A patch of strands and loops bearing tryptophan, proline and methionine side chains is the surface that a 68-residue helical minibinder covers on its target, a copper-binding protein from Pseudomonadota.

Target sequence: MKMLRLIAVSLALVGAACSPPAQQEAAKSDVGDMNMAEPAAPAVAGAITSTGTVTQVDPAAGTITINHGAIEAVSWPAMTMQFTAEDPAILQGVAVGDSVSFELKSATETSVVTRVHEQ

Starting binder: SEADEIERLLREAQAKLMRYIQERVRRRGGRREAERIMRIIRERFPDDDDPNAAGFIEYLERIIEAAQ

The two are predicted to dock like this:
């Protein structure tokens, strides 16, 4: 009586027969060079921008607090954060309750905004 | 301590705190890490007056809800 342990399963994974002829080697990174997905803007390449509602602004301190949407370029979720204006003059005319767009100084200095523009 | 560092980053370097949180949450057990960090922030900033503390707490609460 020979009960083959039939671990034939391990040989089925040689997989050459399952060679996936449907692997479209079309590199999915065909859009990788235009990482922004949405270049319709009057673009500054590499600019990191987002939008939100101003919840506090202190022009004398040079700070602005914004309830902003997600900022994918720096992996930030939607949240409310206080930012420092690189030049406090950009906060002129900005008021609590305004809808604004803003630009971060860089991907590594995300606590500093370089532009704030009312929408 | 970690709690002291989190408090300092929240006051002075929110971008670094965000990266710290995201690295911890991205690892295995992200819900547990989010709960732990949120508890630290709530202990160090018990008032809801600080907009940055409130913002981080809201973010962490969303992570916890999404992990259910």
């Amino acid at each position: 009586m020979k009960m083959l342990r039939l671990i034939a399963v391990s040989l089925a994974l040689v997989g050459a027969a399952c060679s996936p002829p449907a692997q479209q080697e079309a590199a999915k990174s065909d859009v990788g060079d235009m990482n922004m997905a949405e270049p319709a803007a009057p673009a500054v390449a590499g600019a990191i921008t987002s939008t939100g509602t101003v919840t506090q602004v202190d022009p004398a301190a040079g700070t602005i607090t914004i309830n902003h949407g997600a900022i994918e370029a720096v992996s930030w979720p939607a949240m409310t954060m206080q930012f420092t204006a690189e030049d406090p003059a950009i906060l002129q005319g900005v008021a609590v309750g305004d809808s604004v767009s803003f630009e971060l100084k860089s991907a590594t200095e995300t606590s500093v905004v370089t532009r704030v523009h009312e929408q | 301590s970690e709690a002291d560092e989190i408090e300092r980053l929240l006051r002075e370097a929110q971008a670094k705190l965000m990266r710290y949180i995201q690295e911890r949450v991205r690892r295995r057990g992200g819900r547990r890490e989010a709960e732990r960090i949120m508890r630290i922030i709530r202990e160090r900033f018990p008032d809801d007056d600080d907009p940055n503390a409130a913002g981080f707490i809201e973010y962490l609460e969303r992570i916890i809800e999404a992990a259910q």

All structures and binding changes here are computed predictions, unconfirmed by experiment. Initially, binder Met18 lies against target Trp76, Pro77 and Met79, while binder Gln14, Asn52 and Phe56 gather around target Met81. Each mutant derives from the template, the best design so far, which changes only when outranked. Residues belong to the binder unless marked as the target's.

What does Gln14Pro/Met18Phe/Tyr59Phe do to the starting design? Predicted binding is weaker. The original side chains cover target Trp76, Pro77, Met79 and Met81, but the mutant cannot be placed reliably, so its contacts offer no explanation.

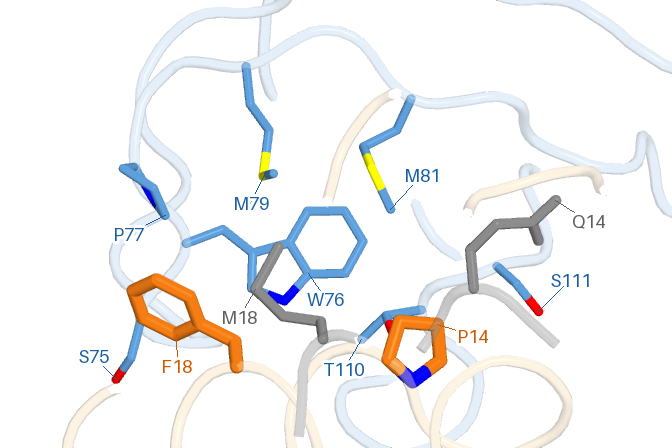
Met18Phe and Gln14Pro, with old side chains in gray, new ones in orange, and target residues including Trp76, Pro77 and Met81 in blue. Throughout, dashed lines are the polar contacts of just the one model drawn; the text goes by what most predictions agree on, which may be fewer bonds.

How does Gly55Ser/Tyr59Trp/Arg62Met fare? It ranks worse. In the template, Tyr59 rests on target Pro77 and Arg62 hydrogen-bonds to the backbone of target Ala78. Methionine's side chain cannot donate that bond, but the mutant's uncertain placement leaves the cause open.

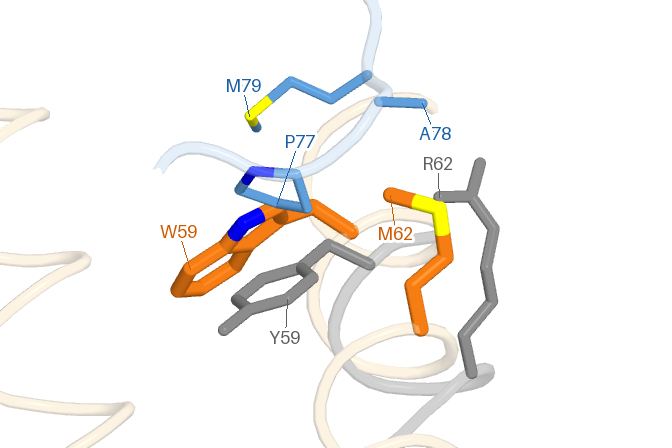
Arg62Met and Tyr59Trp beside target Pro77, Ala78 and Met79.

What follows from Gln14Glu/Pro51Ile/Phe56Ile? The combination is predicted to be damaging. Gln14 and Phe56 originally touch target Met81, while Pro51 grazes target Thr65 and Thr80. A charge beside methionine may be unfavorable, though no dependable model of this complex emerges.

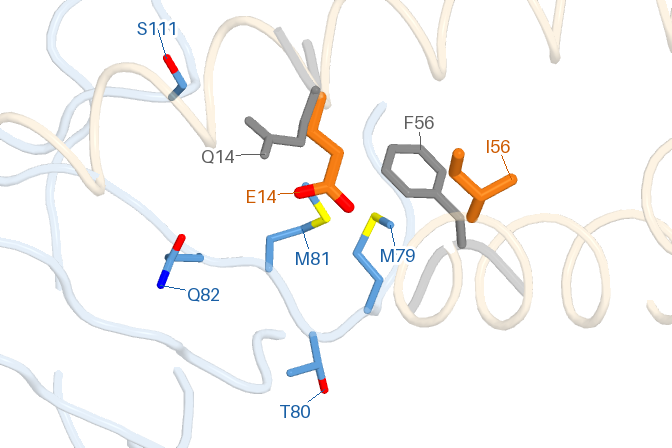
Gln14Glu and Phe56Ile near target Met79 and Met81.

Where does Asn52Gln/Phe56Met/Tyr59Phe stand? It is inferior by the score. Asn52 touches target Met81 and hydrogen-bonds to the backbone of target Gln82. Glutamine's extra carbon could misalign that amide, but the new contacts are unresolved and the other replacements may contribute.

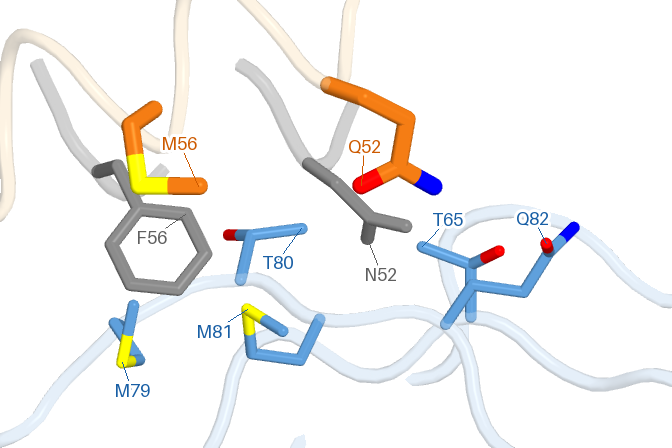
Asn52Gln and Phe56Met with target Met79, Met81 and Gln82.

What is the effect of Gln22Tyr/Pro51Asn/Arg62Trp? It is predicted to diminish binding. Gln22 and Arg62 hydrogen-bond to the target backbone at Ser75 and Ala78, respectively. Bulky rings may substitute poorly for these flexible polar chains, although how the mutant sits is unclear.

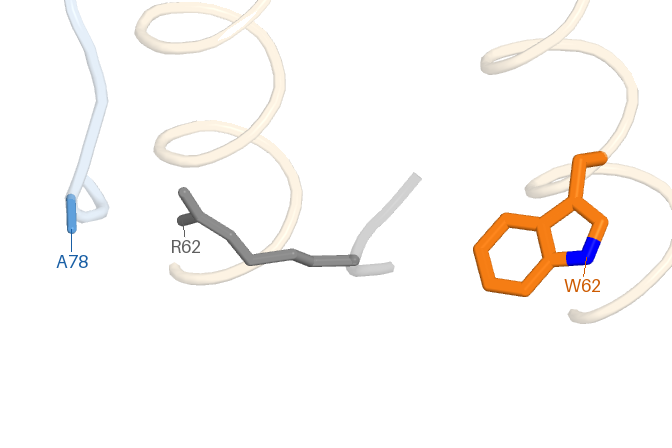
Arg62Trp beside target Ala78.

How does Ala13Asn/Gly55Ser/Phe56Ile compare? It ranks far better and becomes the template. Asn13 reaches target Thr108, where alanine had no steady contact, and Ser55 adds a hydrogen bond to the backbone of target Thr80. Ile56 only skims the target methionines that phenylalanine pressed against. The binder shifts, losing the Arg62 bond but gaining hydrogen bonds from Glu12 and Gln14 to target Thr110. Gly55Ser and Phe56Ile each appeared in an inferior mutant, so context probably matters.

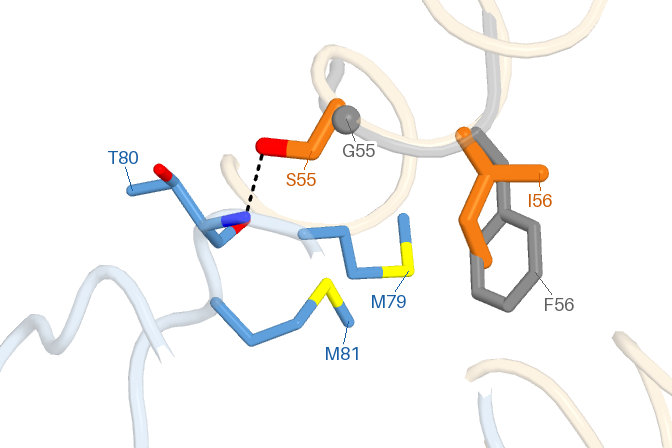
Gly55Ser and Phe56Ile with target Met79, Thr80 and Met81.

What happens with Gln14Pro/Arg19Glu/Ser55Gly? Predicted binding is much weaker. The template has hydrogen bonds from Gln14 to target Thr110 and Ser111, from Arg19 to target Val74, and from Ser55 to target Thr80. Removing these donors together plausibly explains why no convincing arrangement is found.

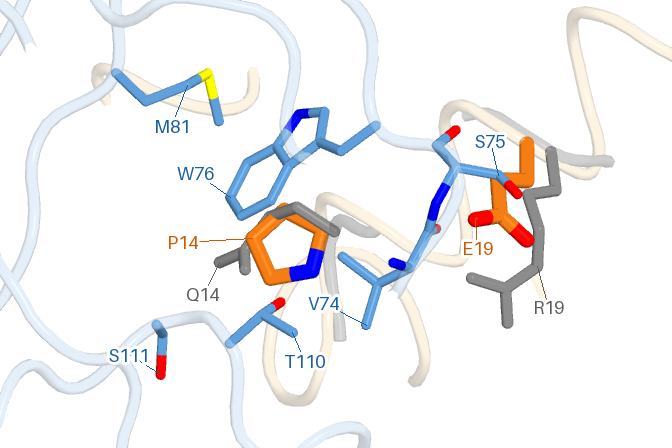
Arg19Glu and Gln14Pro near target Val74, Ser75, Thr110 and Ser111.

And with Asn13Asp/Gln14Pro? This mutant ranks far worse. Asp13 stays against target Thr108 and hydrogen-bonds to target Thr110, but the binder moves. Pro14 keeps contact with target Met81 and Ser111 while losing target Trp76 and glutamine's hydrogen bonds, which may be costly in this setting.

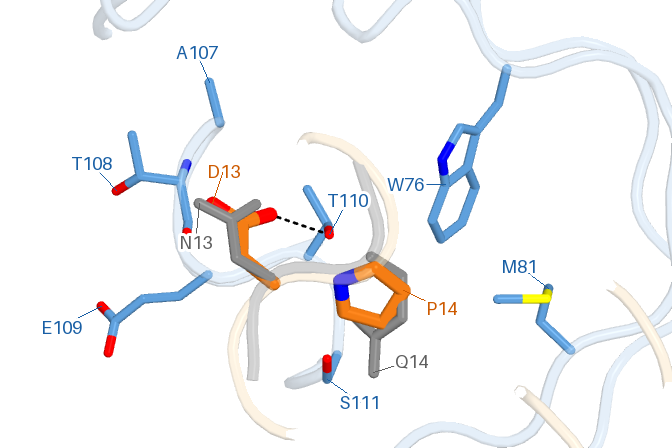
Gln14Pro and Asn13Asp with target Trp76, Met81, Thr108 and Thr110.

How is Arg11Pro/Asn13Gln judged? It is far inferior by the score. Arg11's backbone had bonded to target Ser111, and Asn13 had rested on target Thr108. Proline may distort the end of the first helix, but the mutant's position is too uncertain to tell.

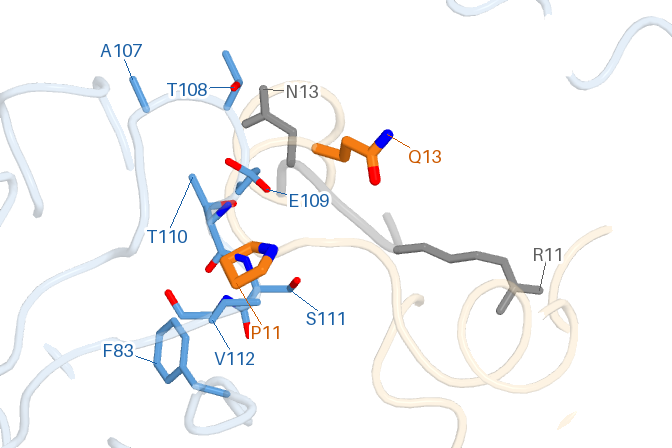
Asn13Gln and Arg11Pro near target Thr108, Thr110 and Ser111.

What comes of Glu12Ser/Met18Val/Pro51Ser? The set is predicted to be damaging. As the binder shifts, Ser12 adds backbone bonding to target Ser111, and Ile56 and Tyr59 gain methionine contacts. However, the shorter Val18 no longer reaches target Met79, and Ser51 only brushes target Gln82, where proline sat closely. These losses may outweigh the gains.

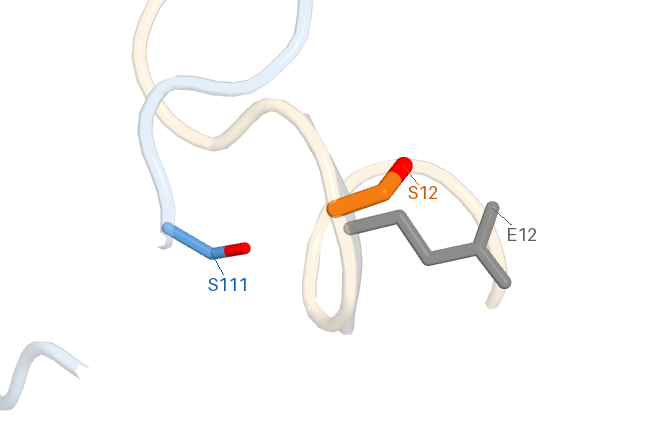
Glu12Ser beside target Ser111.

Which way does Glu12Lys/Pro51Ile go? It is predicted to boost binding and is carried forward. Position 12 extends its backbone pairing from target Thr110 to include target Ser111, while Ile51 preserves contact with target Gln82. Ser12 paired similarly, so the benefit may lie in combining that pairing with intact packing elsewhere.

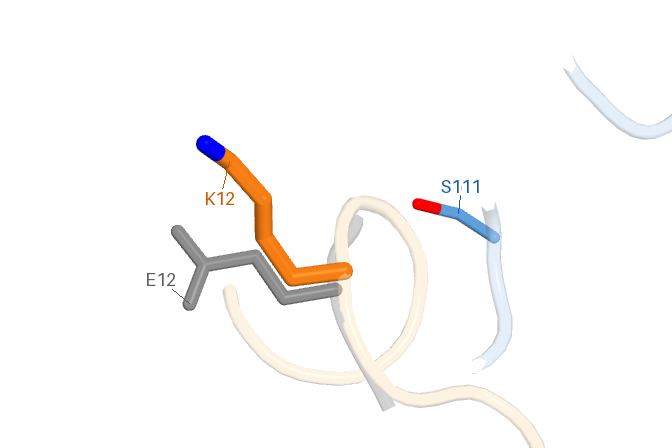
Glu12Lys beside target Ser111.

What does Leu10Ile/Gln14Pro/Val25Ile bring? It is predicted to be advantageous and becomes the template. Neither position 10 nor 25 touches the target steadily, before or after. Pro14 gives up glutamine's hydrogen bonds but nestles against target Trp76, Met81, Thr110 and Ser111, and Lys12 gains further backbone bonding to target Ser111. Proline often suits the start of a helix, as here, yet its presence in earlier inferior mutants suggests that its fit depends on the surrounding sequence.

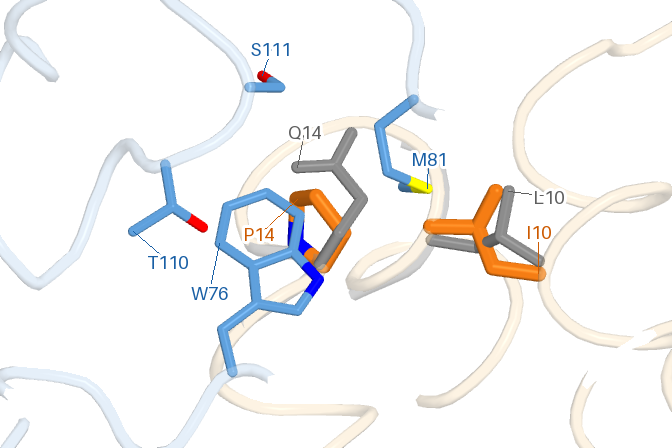
Gln14Pro and Leu10Ile with target Trp76, Met81, Thr110 and Ser111.

How does Ala15Met/Tyr59Asp perform? Predicted binding is much weaker. Met15 keeps alanine's contacts with target Val74, Trp76 and Thr110 and also reaches target Ile48, but the binder shifts and Arg19 leaves target Ser75. Asp59 scarcely meets target Pro77, on which tyrosine rested. Crowding at 15, loss of the ring at 59, or both could be responsible.

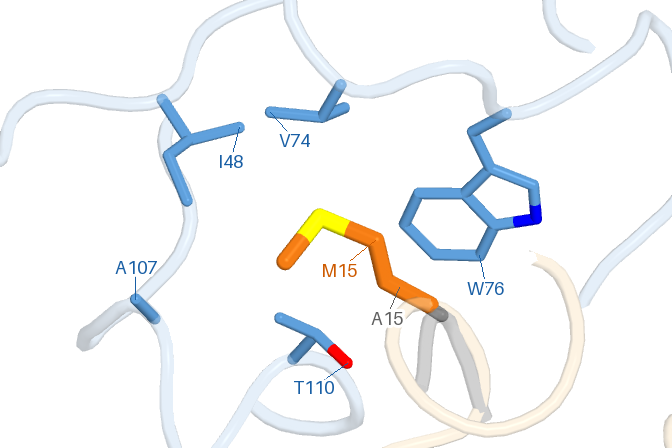
Ala15Met among target Ile48, Val74, Trp76 and Thr110.

What about Gln22Arg/Glu23Asp? The pair is predicted to be tolerated, ranking about level, so the template stays. Gln22 has only glancing contact with target Ser75 and Pro77, and Arg22 with the serine alone. Although the binder shifts, position 23 still has no steady partner.

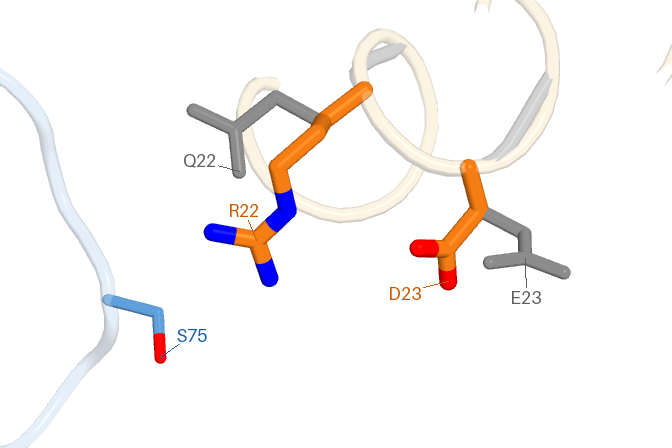
Gln22Arg and Glu23Asp with target Ser75.

Where does Arg11Asn/Pro14His/Ile51Tyr land? It ranks far worse. Asn11 retains the backbone bond to target Ser111, and Tyr51 still touches target Gln82. His14 reaches target Phe83 and trades packing on target Thr110 for a backbone hydrogen bond. The repositioned binder even gains packing elsewhere, so the contacts do not explain the drop.

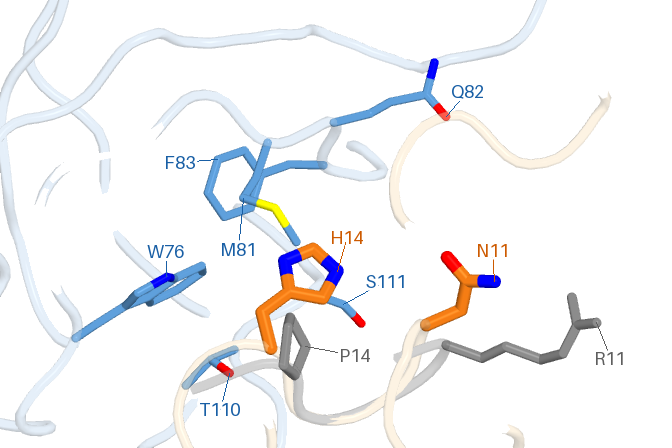
Pro14His and Arg11Asn near target Trp76, Met81, Phe83 and Ser111.

How does the template respond to Glu43Arg/Asp49Asn/Glu65Arg? Predicted binding is essentially unchanged, and the replacements are not kept. None of these positions engages the target steadily in either design, which probably explains the indifference to a sizable change in charge.

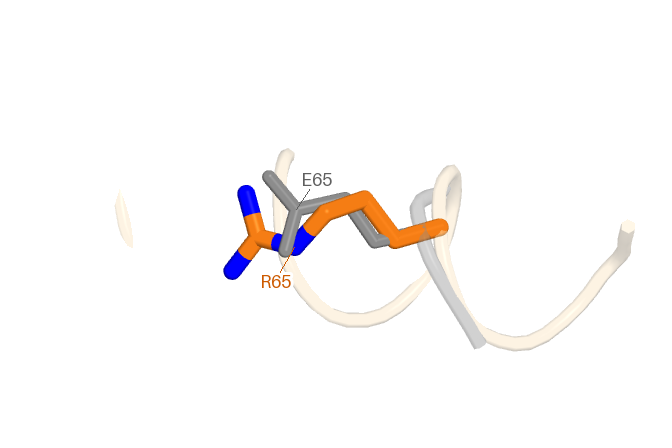
Glu65Arg, with no target residue close enough to draw.

What results from Arg11Leu/Arg19Glu? The mutant is inferior by the score. Leu11 preserves the backbone bond to target Ser111. Glu19 still touches target Ser75 but lacks arginine's bond to the backbone of target Val74, consistent with a need for a donor there. Meanwhile, Lys12 loses its backbone pairing with target Ser111, and Asn13 gains a bond to target Ala107.

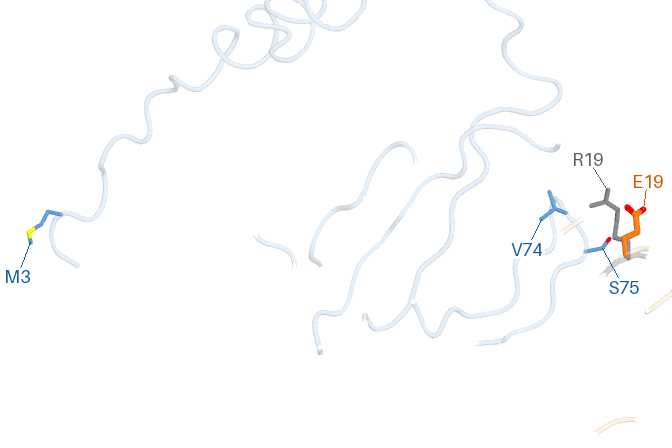
Arg19Glu with target Met3, Val74 and Ser75.

How does Arg11Pro/Pro14Asp/Asn52Tyr turn out? It is predicted to diminish binding sharply. The replaced residues had held target Ser111, Trp76, Met81 and Gln82, among others. No trustworthy placement emerges, leaving helix distortion, charge against a nonpolar patch and excess bulk as possible causes.

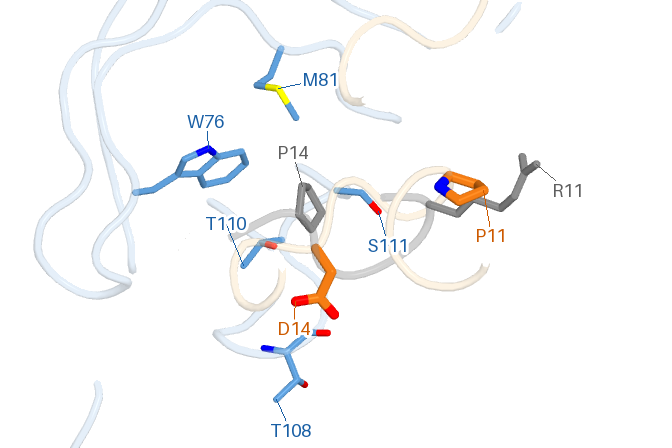
Pro14Asp and Arg11Pro near target Trp76, Met81 and Ser111.

The best design overall carries Leu10Ile/Glu12Lys/Ala13Asn/Gln14Pro/Val25Ile/Pro51Ile/Gly55Ser/Phe56Ile. It ranks far better than the start, and its interface is predicted with confidence.

Its sequence: SEADEIERLIRKNPAKLMRYIQERIRRRGGRREAERIMRIIRERFPDDDDINAASIIEYLERIIEAAQ

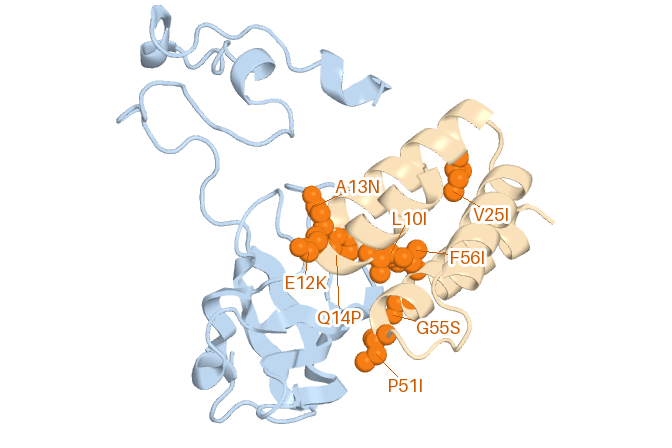
The final complex, with the target pale blue, the binder pale orange, and side chains differing from the start as orange spheres.

The predictions favor a binder that covers the target's nonpolar Trp76, Pro77, Met79 and Met81 while hydrogen-bonding around them. Binder positions 11 to 15 hold the target's Thr108 to Ser111 loop largely through their backbone, with asparagine at 13, proline or glutamine at 14 depending on context, and a small alanine at 15. Packing comes from a long, flexible Met18, a nonpolar Ile51 and an aromatic Tyr59. The polar side chains of Arg19, Asn52 and Ser55 bond to the target backbone at Val74, Gln82 and Thr80, respectively.

Because replacements always came in groups, individual preferences remain inferences. With that caution, the predictions argue against proline at 11, acidic residues at 14, 19 or 59, added bulk at 15 or 52, and a shorter side chain at 18. They also show that a mutant can gain contacts and still rank worse, so the fit of the whole interface appears to matter most.